# Shaping a minibinder against a PPC domain protein

A strand phenylalanine, surrounded by charged and polar side chains, marked this site on the PPC domain-containing protein of Mycoplasma marinum. A 91-residue minibinder faced it with helices 1 and 3.

Target sequence: MEYKKLNNGSIALKISIGEKIRESLTKLVADEAIKFAKIEGVGAIENVTLGFLQENGEYKTKEFKEELELLSMKGSIAGDGEIHLHVTLGKKDFSVIGGHFFEGEVIGVGEIFITILSDQSILKKQTGKDKFPTWQLK

Starting binder: MSKEEKKAQHERQLIDLQIMLKSVEKQIKEVKDEVIRSRFEAAAEALAEVIESGKFTHAQYFDLDLALLDLLQAANREINAYEERQARKKQ

The predicted pose of the binder on its target:
Amino acid sequence: MEYKKLNNGSIALKISIGEKIRESLTKLVADEAIKFAKIEGVGAIENVTLGFLQENGEYKTKEFKEELELLSMKGSIAGDGEIHLHVTLGKKDFSVIGGHFFEGEVIGVGEIFITILSDQSILKKQTGKDKFPTWQLK
Amino acid sequence: MSKEEKKAQHERQLIDLQIMLKSVEKQIKEVKDEVIRSRFEAAAEALAEVIESGKFTHAQYFDLDLALLDLLQAANREINAYEERQARKKQ
């Protein structure tokens, strides 16, 4: 992967063909000590694992071997570097699928914007009826 | 981060890894080839030992999470490949 720090302190990330998106982002977050940020991206990917959160708090997951258009990636970095991603993906027949994004491999282009929102982390905590940890804003 | 905040974060991360491990173990049980399933079970058991010890750093949390993700993807790929092989046998 290659990345550039921009004039506004945000990051432009290019993920190379054959590299995994979440693995690459995890490395970038560690390298740059990213605390709280917004993630957006486009690309062409394959070997994608999506999830859907079940009532018991576990993910139902599915692997998509095929080549897919990364139409949107939206996410955050919080909890001192933890990455949370959702995607919409275009199939060859132009139908759309999506879900919680676990991983995918770049086959053509992986262009990701990281908008740095703070040098302080927003921590995460699982409280009450939460099925997973969420932002602690108070 | 305060000492209390770091401890709470670690407890949360342990729960997150335990949930992911259960998801991985569930998918491994669906692997039909006994030899391949046994290899995935051994990998999951090794990760489970580190996770259940609770002795991992903040940096190691991300390594464990990525390792569980790799194993999940490997299990799902084998499930799909087996189904494809069975479908071709019916043609």

Every structure was modeled, and every binding outcome was a prediction drawn from those models rather than a measurement. Each mutant was built from and compared with the best binder so far, called the reference.

## Methionine 1 to histidine

Changing methionine 1 to histidine left the predicted interaction with the target about the same. Either side chain in this terminal loop rested against target Leu123, so the ring apparently added little. Met1 stayed.

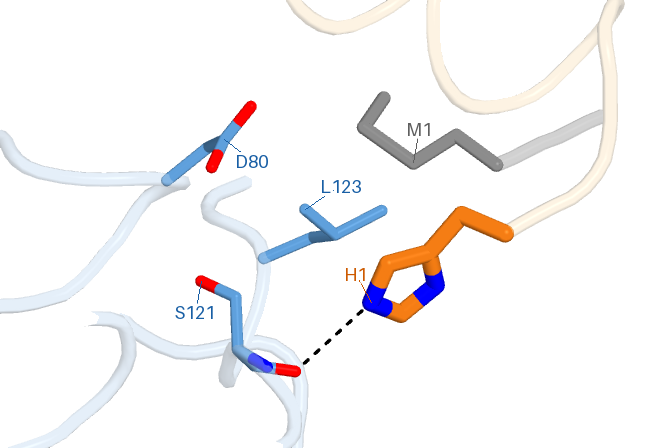
Methionine 1 (gray) to histidine (orange), with target Asp80, Ser121 and Leu123 (blue). Throughout, dashed lines are the polar contacts of just the one model drawn; the text follows the consensus of the predictions, so the two can differ.

## Methionine 20 to phenylalanine

With methionine 20 changed to phenylalanine, predicted engagement of the target intensified. This helix 1 position touched target Phe102 before and after, and a rigid aromatic ring probably fitted that partner better than a flexible thioether. The mutant became the reference.

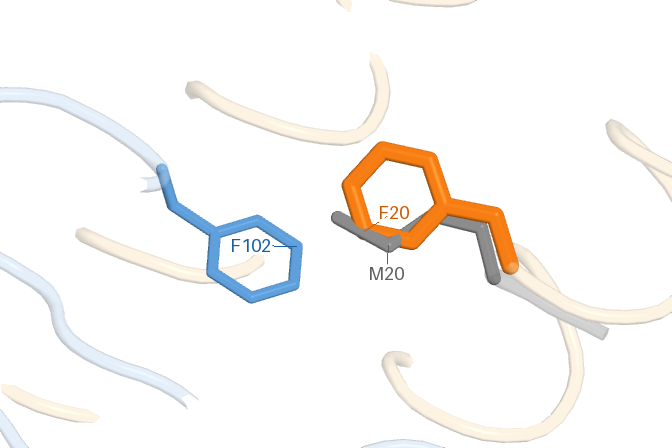
Methionine 20 to phenylalanine, with target Phe102.

## Arginine 12 to histidine

With arginine 12 mutated to histidine, modeled binding worsened. Histidine on helix 1 still lay against target Lys124 and Pro133, but lacked arginine's salt bridge to Glu82 and hydrogen bond to the Lys124 backbone. Reach and positive charge seemed useful here, and Arg12 stayed.

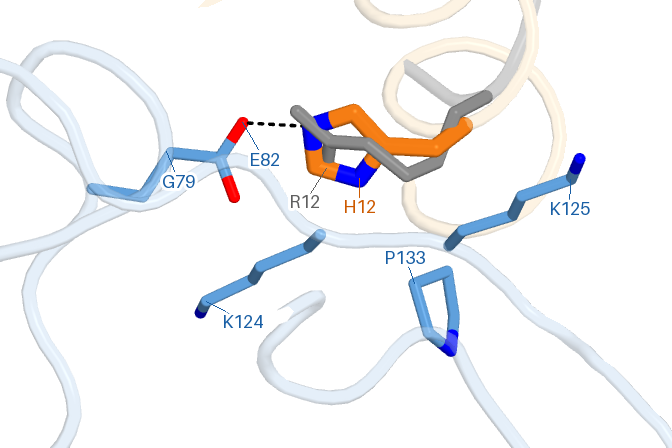
Arginine 12 to histidine, with target Glu82, Lys124 and Pro133.

## Leucine 72 to glycine

For predicted binding, leucine 72 to glycine was severely detrimental. Leucine had leaned on target Thr61, and the mutant could not be placed reliably. Glycine removed that packing surface and may also have loosened helix 3. Leu72 was retained.

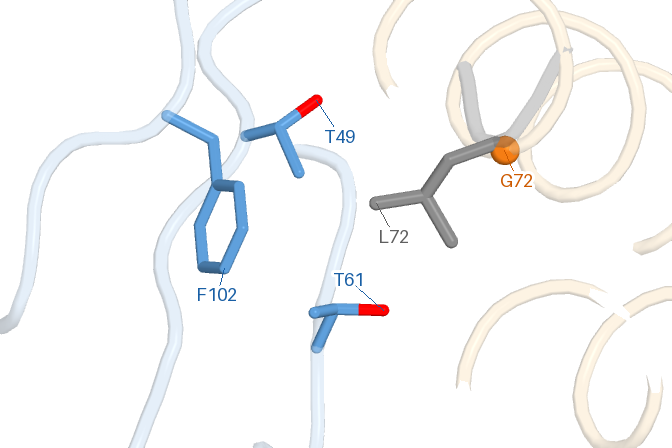
Leucine 72 to glycine, overlaid on the reference pose, with target Thr49, Thr61 and Phe102.

## Methionine 1 to arginine, aspartate 70 to glutamine, asparagine 76 to serine, arginine 77 to histidine

These four mutations modified the binder together, and its predicted affinity fell steeply. In the reference, Met1 touched target Leu123, while on helix 3 Asp70 paired with target Lys20, Asn76 met target Glu63, and Arg77 only grazed the surface. No dependable complex emerged and no single mutation could be blamed. All were dropped.

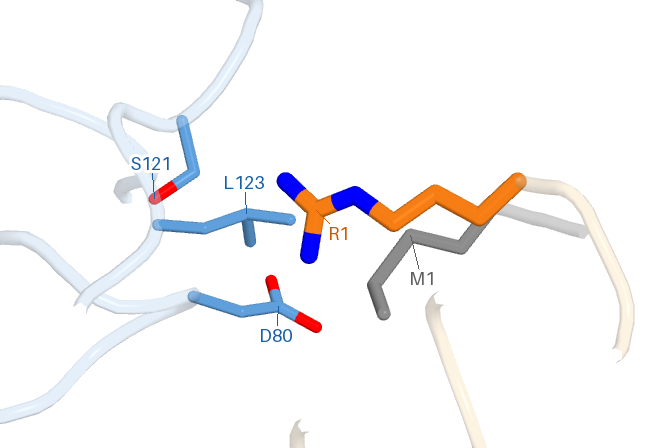
Methionine 1 to arginine, with target Asp80, Ser121 and Leu123.

## Aspartate 70 to arginine

Bearing aspartate 70 to arginine, the binder was predicted to bind about as strongly. Aspartate had formed a salt bridge with target Lys20. Arginine bridged to target Glu23 and Glu103 instead, but brought its positive charge near that lysine, perhaps canceling the benefit. Asp70 stayed.

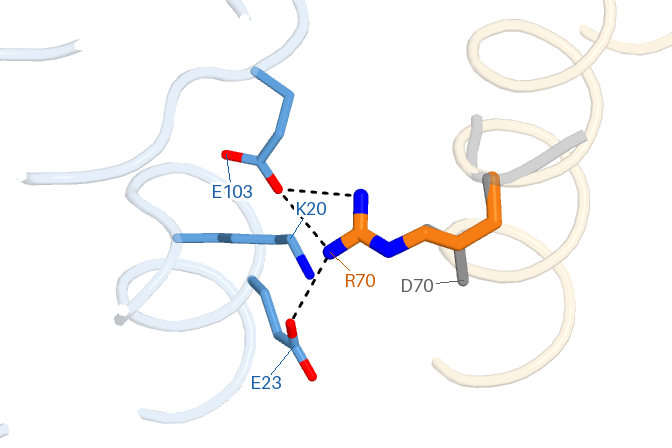
Aspartate 70 to arginine, with target Lys20, Glu23 and Glu103.

## Glutamine 73 to aspartate

The thing to know about glutamine 73 to aspartate was that it greatly weakened the predicted interaction. From helix 3, glutamine had hydrogen-bonded to target Thr49 and lain against Glu103. The mutant's placement was uncertain, but repulsion from that glutamate was a plausible cause. The reference stood.

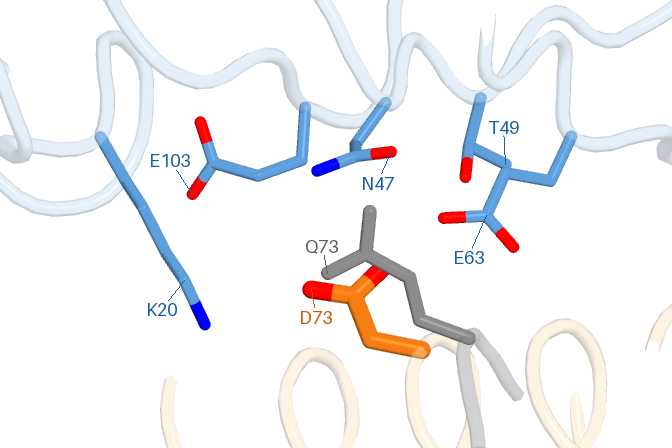
Glutamine 73 to aspartate, with target Thr49, Glu63 and Glu103.

## Aspartate 16 to serine

Predicted engagement by the aspartate 16 to serine mutant intensified greatly. Aspartate on helix 1 had no steady partner, whereas serine hydrogen-bonded to target Glu82. A neutral hydroxyl probably suited that carboxylate better than another negative charge.

Nearby, binder Arg12 gained a salt bridge to target Asp80 and replaced binder Met1 and Glu5 against target Leu123. The same shifts had accompanied the neutral mutation at position 70, so they seemed a less likely explanation. This mutant became the reference.

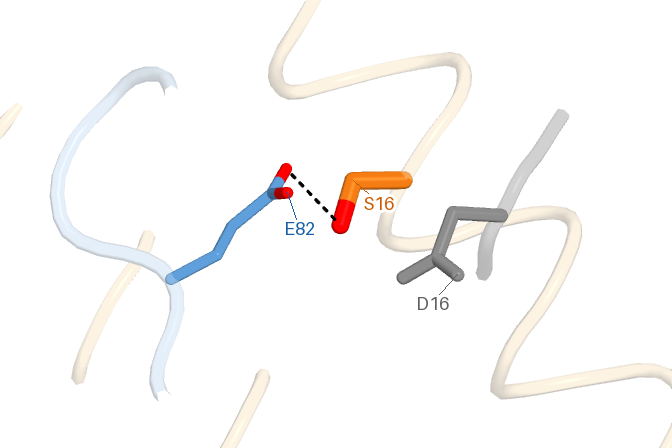
Aspartate 16 to serine, with target Glu82.

## Glutamine 9 to arginine, isoleucine 19 to arginine, serine 23 to isoleucine, glutamine 73 to valine

Computed binding with these four mutations improved. On helix 1, Arg9 stayed against target Asp80, Arg19 reached target Phe132 as well as Pro133, and Ile23 traded a hydrogen bond to the backbone of target Tyr59 for packing against that residue. Val73 gave up the bond to target Thr49 but still touched Glu103, and binder Lys26 gained a salt bridge to target Glu58.

Added packing against aromatic residues may have helped, though no mutation was tested alone. All four entered the reference.

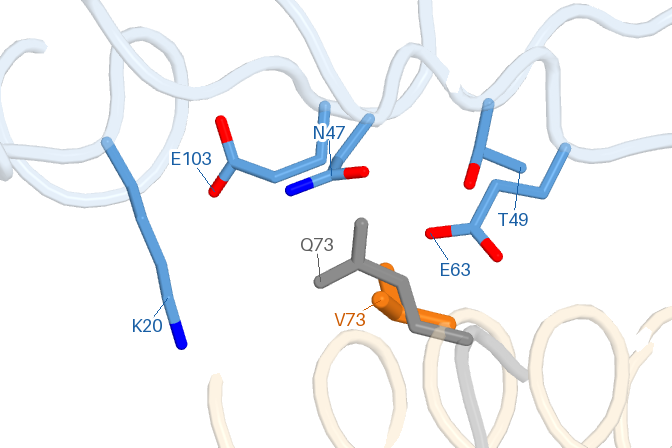
Glutamine 73 to valine, with target Thr49 and Glu103.

## Arginine 9 to glutamate, phenylalanine 62 to threonine, aspartate 65 to glutamate, asparagine 76 to histidine

For predicted binding, this combination was highly detrimental, and it yielded no trustworthy arrangement. Arg9 had adjoined target Asp80. On helix 3, Phe62 had covered target Thr26, Val29 and Ala30, Asp65 had paired with target Arg22, and Asn76 had hydrogen-bonded to target Thr61. Charge repulsion and lost packing were possible but inseparable causes. None was kept.

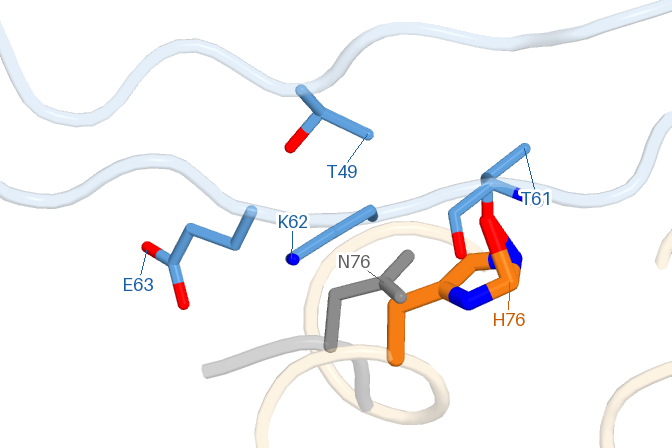
Asparagine 76 to histidine, with target Thr61, Lys62 and Glu63.

## Leucine 66 to tyrosine, leucine 69 to isoleucine, valine 73 to glycine, asparagine 76 to glutamine

Helix 3 was modified through these four mutations, and expected affinity fell sharply. Leu66 had sat against target Glu23 and Thr26, and Leu69 against target Arg22, Phe102 and Glu103. Reshaping both while adding a glycine may have spoiled the helix's fit, but the model was too uncertain to tell. The set was discarded.

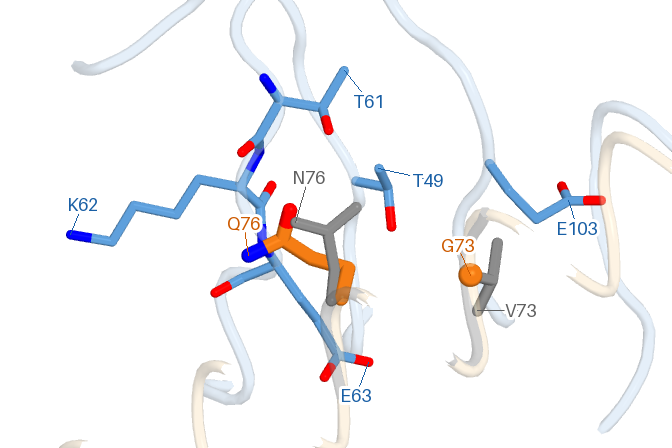
Asparagine 76 to glutamine and valine 73 to glycine, overlaid on the reference pose, with target Thr61, Lys62 and Glu103.

## Leucine 72 to methionine

Bearing leucine 72 to methionine, the binder was predicted to bind much less strongly. Leucine had touched target Thr61 and Phe102, but methionine kept only the phenylalanine, with which binder Phe20 lost contact. Taken with the glycine result, this suggested that leucine's branched shape mattered. Leu72 stayed.

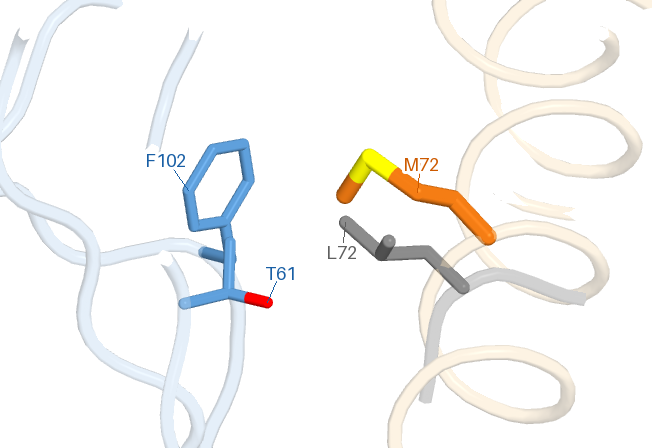
Leucine 72 to methionine, with target Thr61 and Phe102.

## Phenylalanine 20 to tryptophan

Changing phenylalanine 20 to tryptophan weakened the modeled interaction. The larger ring reached target Tyr59 as well as Phe102, but binder Gln27 lost its hydrogen bond to the target Thr61 backbone, and binder Leu69 and Val73 left target Glu103. The extra bulk probably displaced its neighbors. Phe20 was retained.

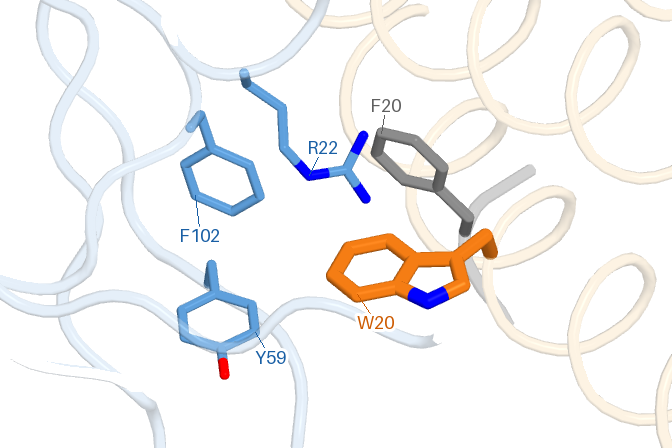
Phenylalanine 20 to tryptophan, with target Arg22, Tyr59 and Phe102.

## Phenylalanine 62 to tyrosine

Predicted engagement by the phenylalanine 62 to tyrosine mutant persisted nearly unchanged. Tyrosine lost target Val29 but still covered Thr26 and Ala30, so either ring apparently served on this target helix. Phe62 stayed.

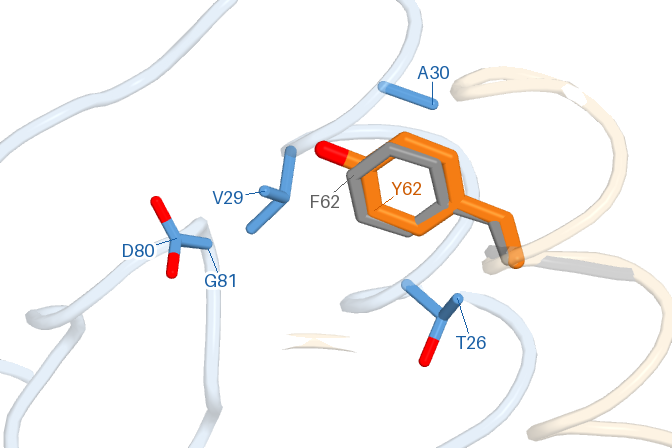
Phenylalanine 62 to tyrosine, with target Thr26, Val29 and Ala30.

## Arginine 12 to serine, lysine 26 to glycine, phenylalanine 62 to valine, leucine 69 to isoleucine

Predicted binding with these four mutations worsened greatly. Ser12 and Gly26 forfeited salt bridges to target Asp80 and Glu58, respectively. Val62 only skimmed target Thr26 and Ala30, and Ile69 no longer reached target Phe102. Any of these losses could have contributed, and the reference stood.

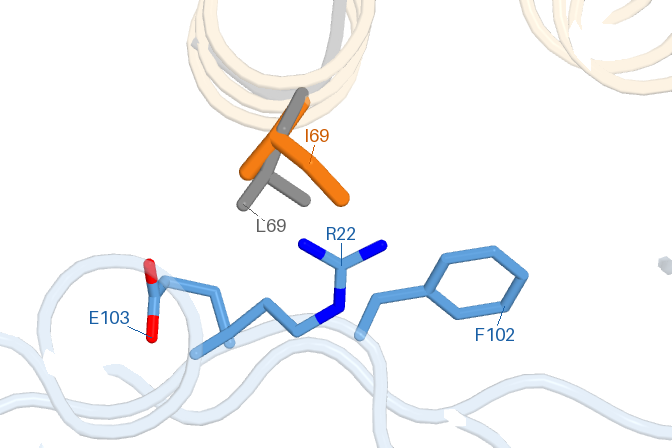
Leucine 69 to isoleucine, with target Arg22, Phe102 and Glu103.

## Phenylalanine 20 to leucine, isoleucine 23 to valine, lysine 26 to arginine, leucine 66 to phenylalanine

For computed binding, this set was strongly detrimental. The original side chains had met target Phe102, Tyr59, Glu58 and the Glu23–Thr26 patch, respectively. Each mutation preserved charge or hydrophobicity, which hinted that shape mattered, but without a credible complex the cause remained open. All were dropped.

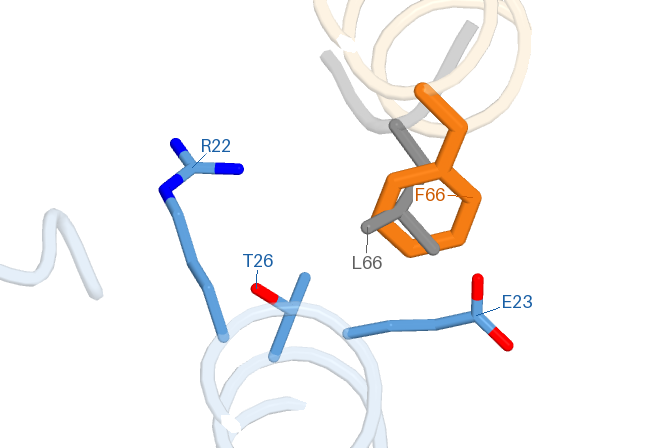
Leucine 66 to phenylalanine, with target Arg22, Glu23 and Thr26.

## Leucine 66 to histidine

The binder was modified by leucine 66 to histidine, and its predicted affinity fell far. Histidine kept target Glu23 but lost Thr26, and binder Ser16 lost its bond to target Glu82. A flat, polar ring seemed a poor substitute for aliphatic packing. Leu66 stayed.

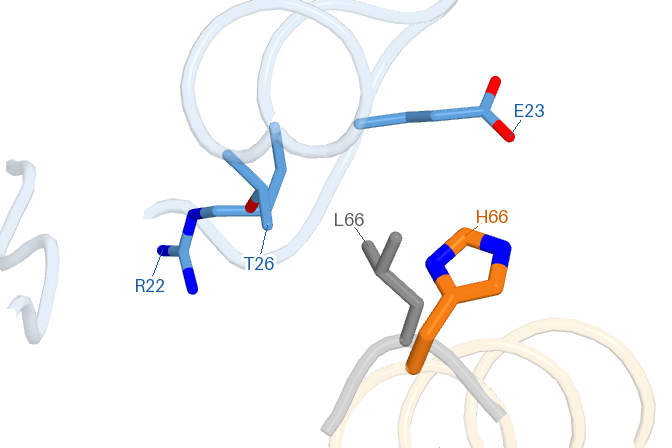
Leucine 66 to histidine, with target Arg22, Glu23 and Thr26.

## Leucine 66 to aspartate

Bearing leucine 66 to aspartate, the binder was expected to bind far less strongly. Aspartate scarcely reached target Thr26, while binder Ser16 and Phe62 parted from target Glu82 and Val29, respectively. As with histidine, lost packing was a likely cause, perhaps compounded by repulsion from target Glu23. The mutation was dropped.

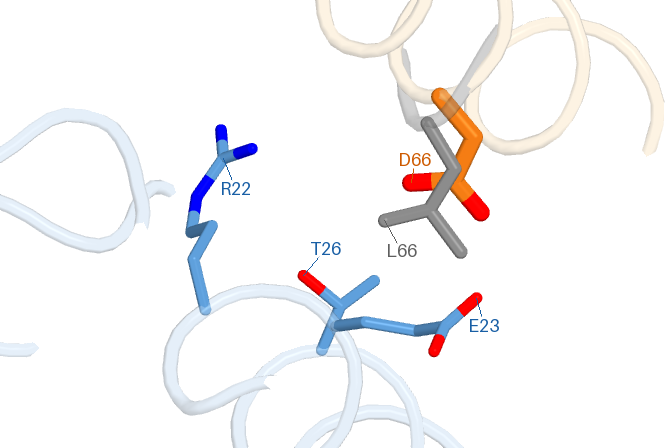
Leucine 66 to aspartate, with target Arg22, Glu23 and Thr26.

## What the predictions favored

The best design carried glutamine 9 to arginine, aspartate 16 to serine, isoleucine 19 to arginine, methionine 20 to phenylalanine, serine 23 to isoleucine and glutamine 73 to valine. Its interface was modeled with confidence, and its predicted binding far surpassed the starting binder's.

Final binder: MSKEEKKARHERQLISLQRFLKIVEKQIKEVKDEVIRSRFEAAAEALAEVIESGKFTHAQYFDLDLALLDLLVAANREINAYEERQARKKQ

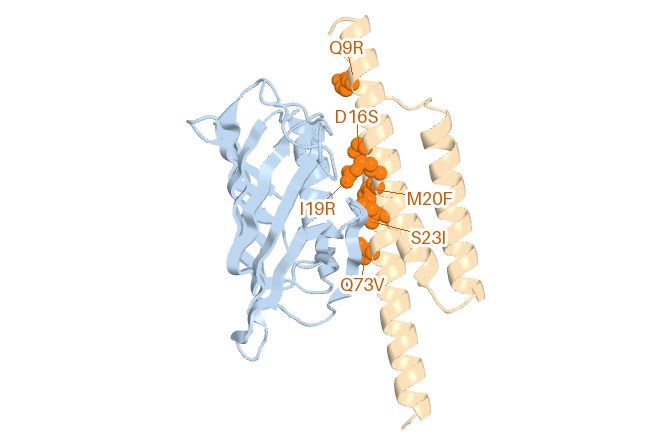
The final complex, with the target pale blue, the binder pale orange and side chains that differ from the start as orange spheres.

The predictions favored closely fitted hydrophobic side chains on the binder: Phe20, Leu69 and Leu72 around target Phe102, with Leu66 and an aromatic ring at 62 against the target helix bearing Thr26. Toward target Asp80 and Glu82, they favored a long, positive side chain at binder position 12 and a small, neutral hydrogen-bond donor at 16. Binder Arg9, Arg19, Ile23 and Val73 were supported only as a group.

The predictions disfavored aspartate at binder positions 16, 66 and 73, histidine at 12 or 66, tryptophan at 20, and glycine or methionine at 72. Around the target's phenylalanine, a side chain appeared to need a matching size and shape as well as hydrophobicity.